# Side-chain swaps in an antibody Fv against tubulin-specific chaperone A

The starting design is an antibody Fv set against the helices of tubulin-specific chaperone A from flowering plants (Mesangiospermae). All structures and outcomes described here are computed, and none has been measured.

Target: MATLRSLKIKTSTCKRIVKELHSYEKEVEREAAKTADMKDKGADPYDLKQQENVLAESRMMIPDCRKRLEAALEDLKGILAELLEESDEKEGPEIDEARNTIAEVEQVFETTQA

Starting design: VH: QVQLVQSGAEVKKPGASVKVSCKVSGYDDVGYNMHWVRQAPGKGLEWMGGFISGSGKTIYAQKFQGRVTMTEDTSTDTAYMELSSLRSEDTAVYYCATSKPPRSWFTQLAPWGQGTLVTVSS VL: QSVVTQPPSVSAAPGQKVTISCSGSSSSISGPFASWYQQLPGTAPKLLIYDANKRPSGIPDRFSGSKSGTSATLGITGLQTGDEADYYCGTYDFPNKVYVFGGGTKLTVL

The two are predicted to dock like this:
Amino acid sequence: MATLRSLKIKTSTCKRIVKELHSYEKEVEREAAKTADMKDKGADPYDLKQQENVLAESRMMIPDCRKRLEAALEDLKGILAELLEESDEKEGPEIDEARNTIAEVEQVFETTQA
Amino acid sequence: QVQLVQSGAEVKKPGASVKVSCKVSGYDDVGYNMHWVRQAPGKGLEWMGGFISGSGKTIYAQKFQGRVTMTEDTSTDTAYMELSSLRSEDTAVYYCATSKPPRSWFTQLAPWGQGTLVTVSS
Amino acid sequence: QSVVTQPPSVSAAPGQKVTISCSGSSSSISGPFASWYQQLPGTAPKLLIYDANKRPSGIPDRFSGSKSGTSATLGITGLQTGDEADYYCGTYDFPNKVYVFGGGTKLTVL
């Protein structure tokens, strides 16, 4: 059933995935800039093709990460709702952190989907 | 500083399974790719497969498809490689290794675990 | 079929230079992104070179790398007896989405 320990674990899972998503977004930005620079400078066609392969693979990481974050968010929301229904206590550090994390994740989806 | 510490040596009978663990410590906020590489006595390095930590996406080398499972437990920062239907040819040192962005996939492997000897004998 | 070829062995005297080649049989070998690994006897492999010619922190500059198309080369100058090891190249096969090691090269320092 829902516990504060389970809530903390699922909160941490969401926080880790958000950081990983941002890391992949930064990677795509760096590799896209490198690819554009190589094109502008007339880089060797073989090197450019291999760099384009790197960029394409980097881009694929983002939708996979978002799918996993969405699932983790729903899991966190579910356990939080269950815990609040089963308990008289509606506050506490674990509950506060879970609420803040949900808001953070929802902000991430609003920003990236807009 | 990321470090990888693997489980101890194993002795198995043919037909059994083995599950090797690789504990990651010093993990930073950036994601990484985990790889499993084996080396039979006197032979070269053989890539078995890998996964992207946190994404759940795995890729296995064709040779091991159907016999290998690579998983992780993010609550303990531990990766696992399980190889089933063991044969004498599976006797090897099994390594875990990571690769790290800025590349999305398996571009460079560092650091490496210390290795786990798995011996398959009758 | 992704085959990565290295010479099985090379040897040279202390203080000398040696090169180790790594070549692919197809376009699946990513020469610009080749990596090199040193494996001392009884130890795990260690990354020496990545992206064909870059050194991680702590690797001395007497280790160098270069590339040409589907081929890569590791250079070692000022050979020391402690360099006696097996050396592997590694590369990513983009079409098949797998990592591939070369067969390894045993360096003997005479």

Binder residues are marked HC (heavy chain) or LC (light chain), and unmarked residues belong to the target. Numbering runs sequentially along each chain.

HC Asp77, HC Asp29, HC Arg103 and HC Lys57 form salt bridges with Arg16, Lys19, Glu31 and Asp64, respectively, while HC Ile52 rests against Met61. The LC covers Tyr46, Gln50, Asn53 and Val54 and pairs lysines with Asp47 and Glu57. Each step modifies the template, meaning the best design so far.

## HC Trp105Ile

If HC Trp105Ile is engineered into this binder, the target is predicted to find it an essentially unchanged partner. The CDR-H3 tryptophan only grazes Glu57 and Met61, and isoleucine makes no lasting contact, suggesting that the ring contributes little. The template is kept.

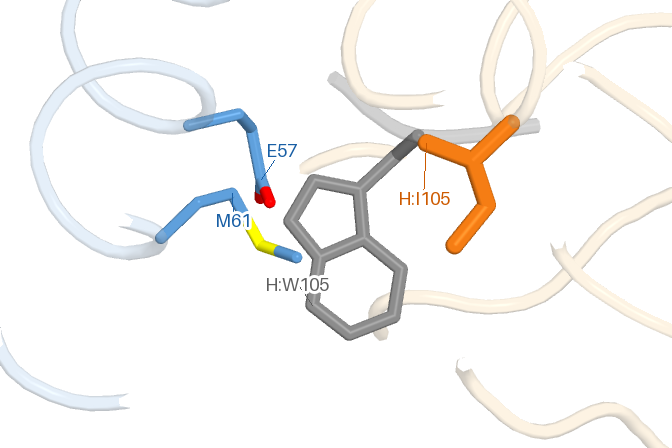
HC Trp105Ile beside Glu57 and Met61, with the old side chain gray, the new one orange and target residues blue. Throughout, dashed lines are the polar contacts of just the one model drawn; the text goes by what most predictions agree on, which may be fewer bonds.

## HC Val30Leu, HC Pro101Leu and LC Phe94Trp

For this triple variant, we'd expect binding on par with the template's. In CDR-L3, LC Trp94 preserves the phenylalanine's contacts with Asn53, Val54 and Glu57 and adds a hydrogen bond to Gln50. HC Leu101 reaches Glu20, while HC Leu30 stays peripheral. The added contacts bring no evident gain, and the swaps are dropped.

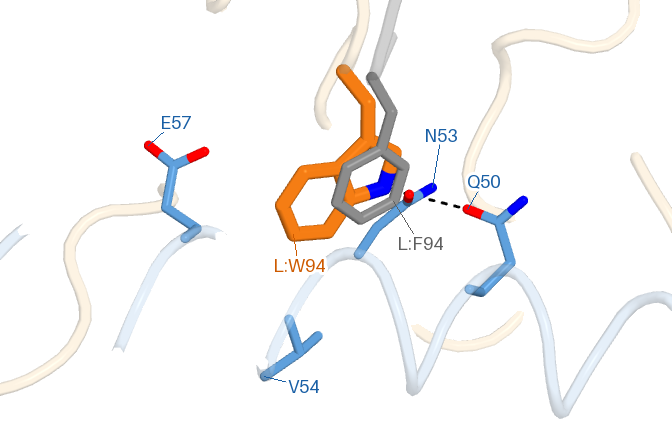
LC Phe94Trp with Gln50, Asn53, Val54 and Glu57.

## HC Gly31Asn, HC Lys57Arg and LC Phe33Glu

This variant is predicted to be a weaker binder than the template. It cannot be placed reliably, so its contacts are unknown. Replacing LC Phe33, which lies against Gln50 and Val54, with a carboxylate plausibly disrupts nonpolar packing, but either HC swap could also be responsible. None is retained.

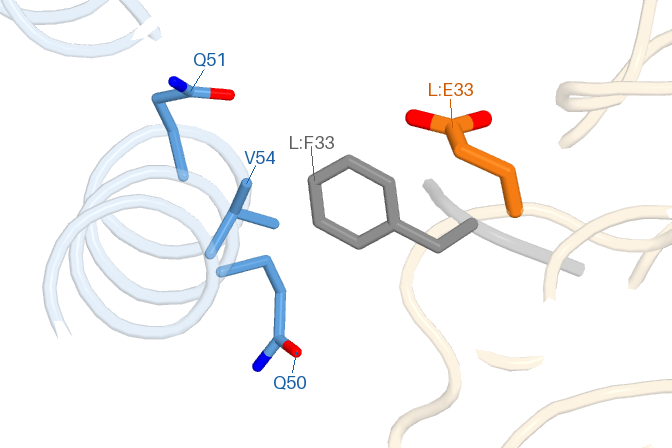
LC Phe33Glu with Gln50, Gln51 and Val54.

## LC Ile29Met

The LC Ile29Met change helps predicted binding. This CDR-L1 position keeps its backbone hydrogen bond to Tyr46 and gains one to Gln50. LC Ser30 now bonds to Asn53, and LC Lys67 trades its Asp47 salt bridge for a hydrogen bond to Gln50. Methionine probably acts indirectly, by letting the loop settle differently. This variant becomes the template.

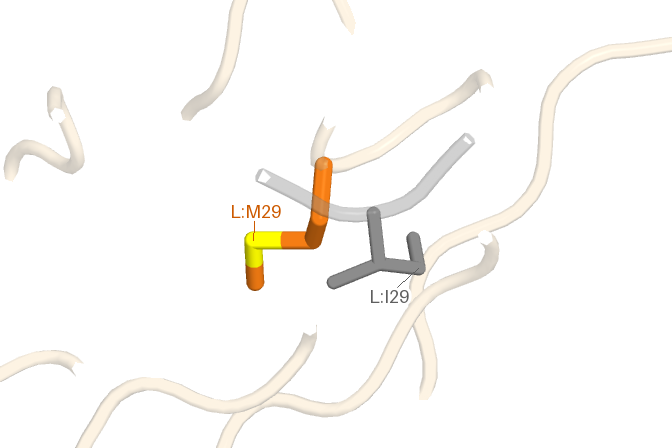
LC Ile29Met, with no target residue near enough to be drawn.

## LC Pro32Tyr

With LC Pro32Tyr engineered in, the target is expected to find the binder a much looser partner. Like proline, tyrosine contacts Val54, and its backbone bonds to Gln50. However, the backbone bonds from LC Met29 and LC Gly69 to Gln50 and from LC Ser30 to Asn53 disappear. The larger residue seems to unsettle CDR-L1 in this setting, and the template stands.

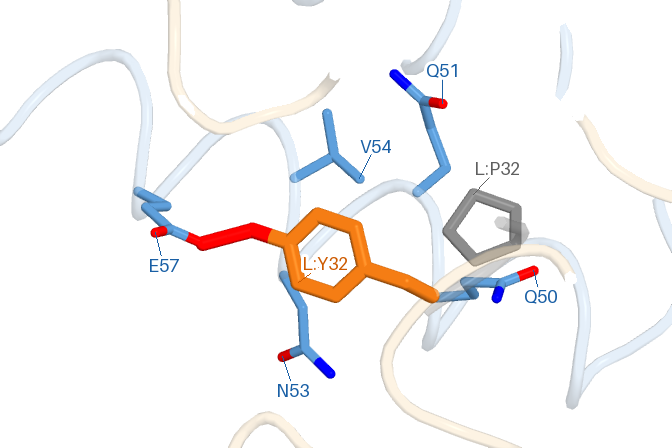
LC Pro32Tyr with Gln50, Gln51, Asn53, Val54 and Glu57.

## HC Ser55Pro, LC Pro32Tyr and LC Phe33Leu

For these swaps together, we'd expect binding to be stronger than the template's. LC Tyr32 now lies against Met38, Asp47, Gln50 and Gln51, hydrogen bonding to Lys34 and Gln51, while LC Leu33 maintains the Val54 contact. In CDR-H2, HC Pro55 extends the serine's contact with Asp64 to Tyr24 and Met61.

Tyrosine alone fares poorly, so its context evidently matters. The smaller leucine may give it room, though the proline could also account for the gain. All three swaps enter the template.

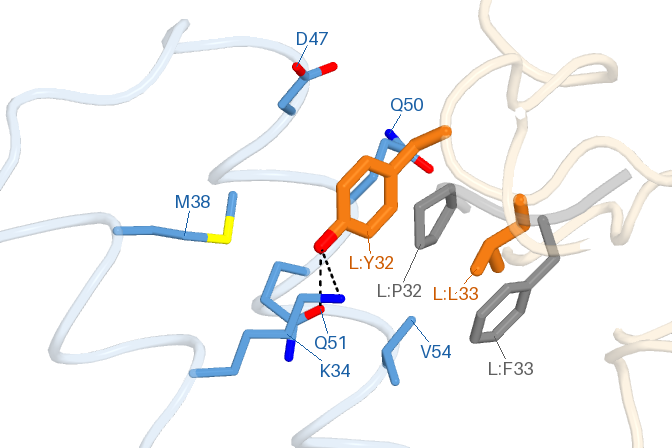
LC Pro32Tyr and LC Phe33Leu with Lys34, Met38, Asp47, Gln50, Gln51 and Val54.

## HC Val30Ile and HC Pro101Gly

This double variant is modelled as a stronger binder than the template. In CDR-H1, HC Ile30 presses against Glu20, which valine only skims. HC Gly101 makes little contact itself, but HC Pro102 now meets Met61 and HC Arg103 bonds to Gln51. Glycine may free CDR-H3 to fit more closely, although the two contributions cannot be separated. Both are carried forward.

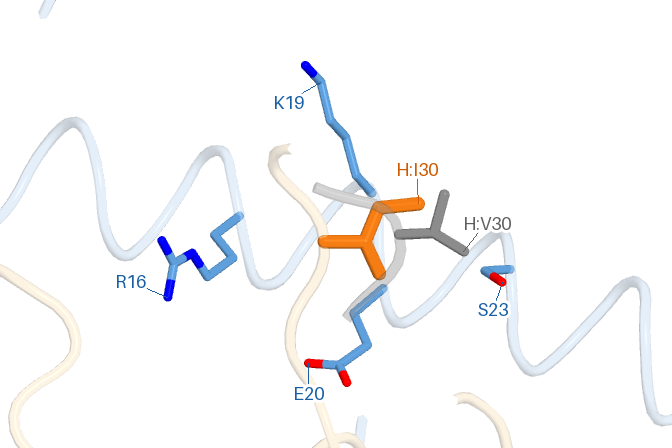
HC Val30Ile with Arg16, Lys19, Glu20 and Ser23.

## HC Arg103Phe and LC Tyr32Arg

Together, these changes badly hurt predicted binding. HC Phe103 touches Glu31, Val54, Glu57 and Ser58 but cannot reproduce arginine's salt bridge to Glu31 or its bond to Gln51. LC Arg32 still bonds to Gln51, yet gives up the tyrosine's broad packing and brings a positive charge close to Lys34. Either swap could be costly, and both are discarded.

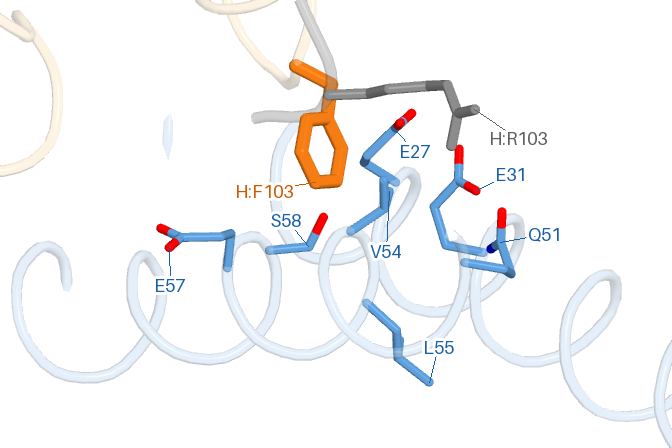
HC Arg103Phe with Glu27, Glu31, Gln51, Val54, Leu55, Glu57 and Ser58.

## HC Pro55Ser and LC Tyr32Pro

If both starting residues are restored, the target is predicted to find the binder a far looser partner. HC Ser55 loses the proline's hold on Tyr24, Met61 and Asp64, and LC Pro32 reaches only Gln50 and Val54. Earlier CDR-L1 hydrogen bonds return but apparently do not compensate. LC Leu33 is still present, so it seems insufficient by itself. The template is unchanged.

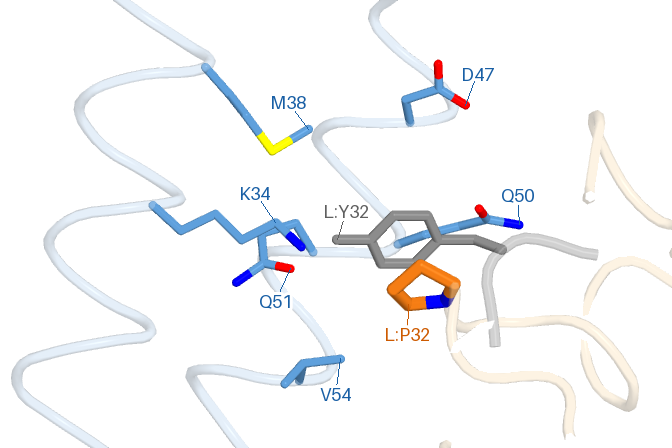
LC Tyr32Pro with Lys34, Met38, Asp47, Gln50, Gln51 and Val54.

## HC Tyr32Asp and HC Arg103Trp

For this pair, we'd expect binding to be much weaker than the template's. HC Trp103 contacts Glu27 and Val54 and hydrogen bonds to Glu31, but the salt bridge is gone, as with phenylalanine. HC Asp32 loses the tyrosine's faint contact with Glu20 and might be repelled by that acid. The HC Lys57 bridge to Asp64 also breaks. Neither swap is adopted.

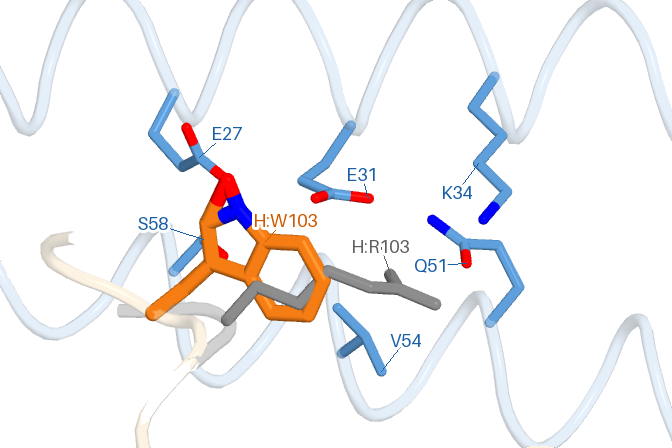
HC Arg103Trp with Glu27, Glu31, Lys34, Gln51, Val54 and Ser58.

## HC Gly54Asn

The HC Gly54Asn variant is computed to be a weaker binder than the template. The glycine backbone hydrogen bonds to Glu20, Tyr24 and Arg68, whereas asparagine merely brushes Arg16 and Arg68. Neighbouring HC Pro55 also loses Tyr24. A side chain probably prevents this close approach of CDR-H2, and glycine stays.

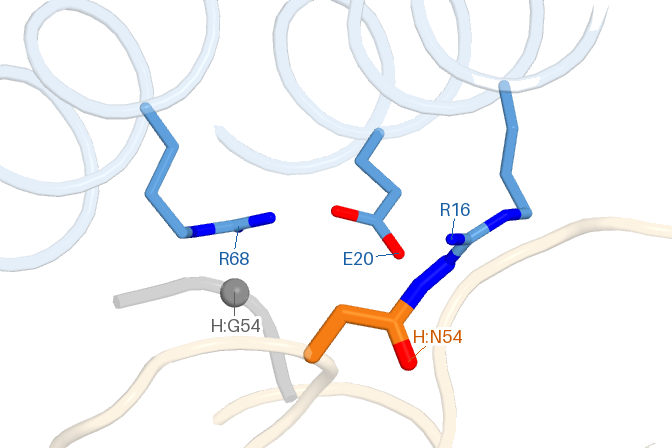
HC Gly54Asn with Arg16, Glu20 and Arg68, the old binder overlaid on the new pose.

## HC Pro55Tyr and LC Ser26Gly

These changes hurt predicted binding. HC Tyr55 bonds to Glu57 and lies along Met60, Met61 and Asp64, but it forfeits Tyr24, and the HC Lys57 salt bridge is lost. LC Gly26 gives up only a marginal contact with Tyr46. Compact proline may suit this site better, though the swaps are not tested separately. The template is kept.

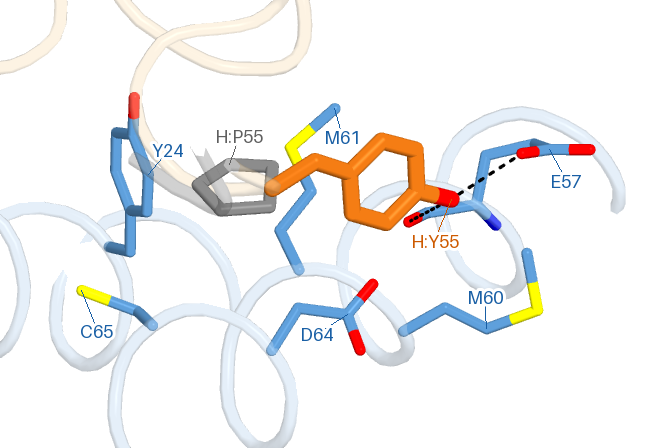
HC Pro55Tyr with Tyr24, Glu57, Met60, Met61, Asp64 and Cys65.

## HC Ser53Ala, HC Pro55Ser and HC Gly101Pro

With these three swaps engineered in, the target is expected to find the binder a looser partner. HC Ala53 bonds to Tyr24 through its backbone but loses the serine's bonds to Glu20 and Arg68. HC Ser55 retains only Asp64, and with HC Pro101 restored, HC Pro102 leaves Met61. The cost may be shared among them, and none is kept.

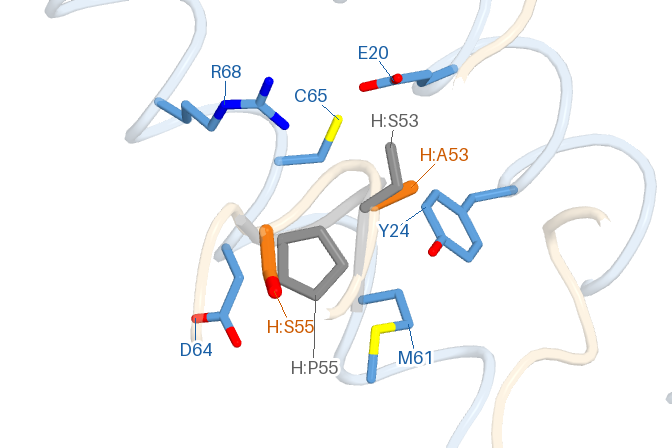
HC Pro55Ser and HC Ser53Ala with Glu20, Tyr24, Met61, Asp64, Cys65 and Arg68.

## HC Gly54Met

For HC Gly54Met, we'd expect binding to be weaker than the template's. Methionine lies against Ile17, Glu20 and Arg68, but the glycine's backbone bonds vanish, as does the HC Ser53 bond to Glu20. Polar and nonpolar replacements both fall short, which points to limited room or a backbone shape that needs glycine. The swap is dropped.

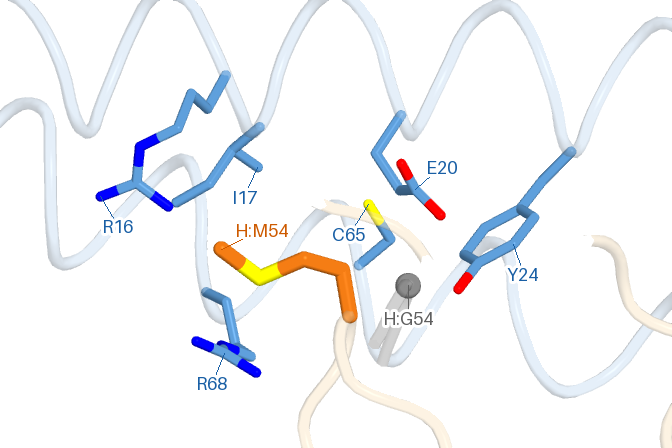
HC Gly54Met with Arg16, Ile17, Glu20, Tyr24, Cys65 and Arg68.

## The resulting design

The best design carries HC Val30Ile, HC Ser55Pro, HC Pro101Gly, LC Ile29Met, LC Pro32Tyr and LC Phe33Leu. It is predicted to bind far better than the start, with a confidently modelled interface.

Final design: VH: QVQLVQSGAEVKKPGASVKVSCKVSGYDDIGYNMHWVRQAPGKGLEWMGGFISGPGKTIYAQKFQGRVTMTEDTSTDTAYMELSSLRSEDTAVYYCATSKGPRSWFTQLAPWGQGTLVTVSS VL: QSVVTQPPSVSAAPGQKVTISCSGSSSSMSGYLASWYQQLPGTAPKLLIYDANKRPSGIPDRFSGSKSGTSATLGITGLQTGDEADYYCGTYDFPNKVYVFGGGTKLTVL

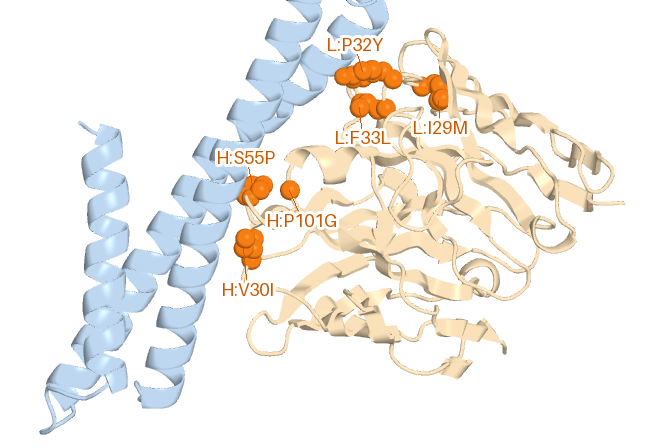
The whole final complex, with the target pale blue, the binder pale orange and side chains that differ from the start as orange spheres.

## What this target wants

The predictions favor a compact CDR-H2, with HC Ser53 and HC Gly54 hydrogen bonding around Glu20, Tyr24 and Arg68, and HC Pro55 against Tyr24 and Met61. Nonpolar HC Pro102, HC Phe106, LC Leu33 and LC Phe94 cover the surface around Val54 and Met61. LC Met29 is favored, as is HC Ile30 together with HC Gly101. LC Tyr32 suits the patch around Met38 and Gln51, but is favored only in the company of LC Leu33 and HC Pro55.

The favored design also matches charges, with acids facing Arg16 and Lys19, lysines facing Asp47, Glu57 and Asp64, and HC Arg103 facing Glu31.

The predictions argue against adding a side chain at HC 54. Less directly, since these swaps never occur alone, they disfavor aromatics at HC 103, serine or tyrosine at HC 55, arginine at LC 32 and glutamate at LC 33. Extra bulk is unlikely to help where it displaces backbone hydrogen bonds or salt bridges.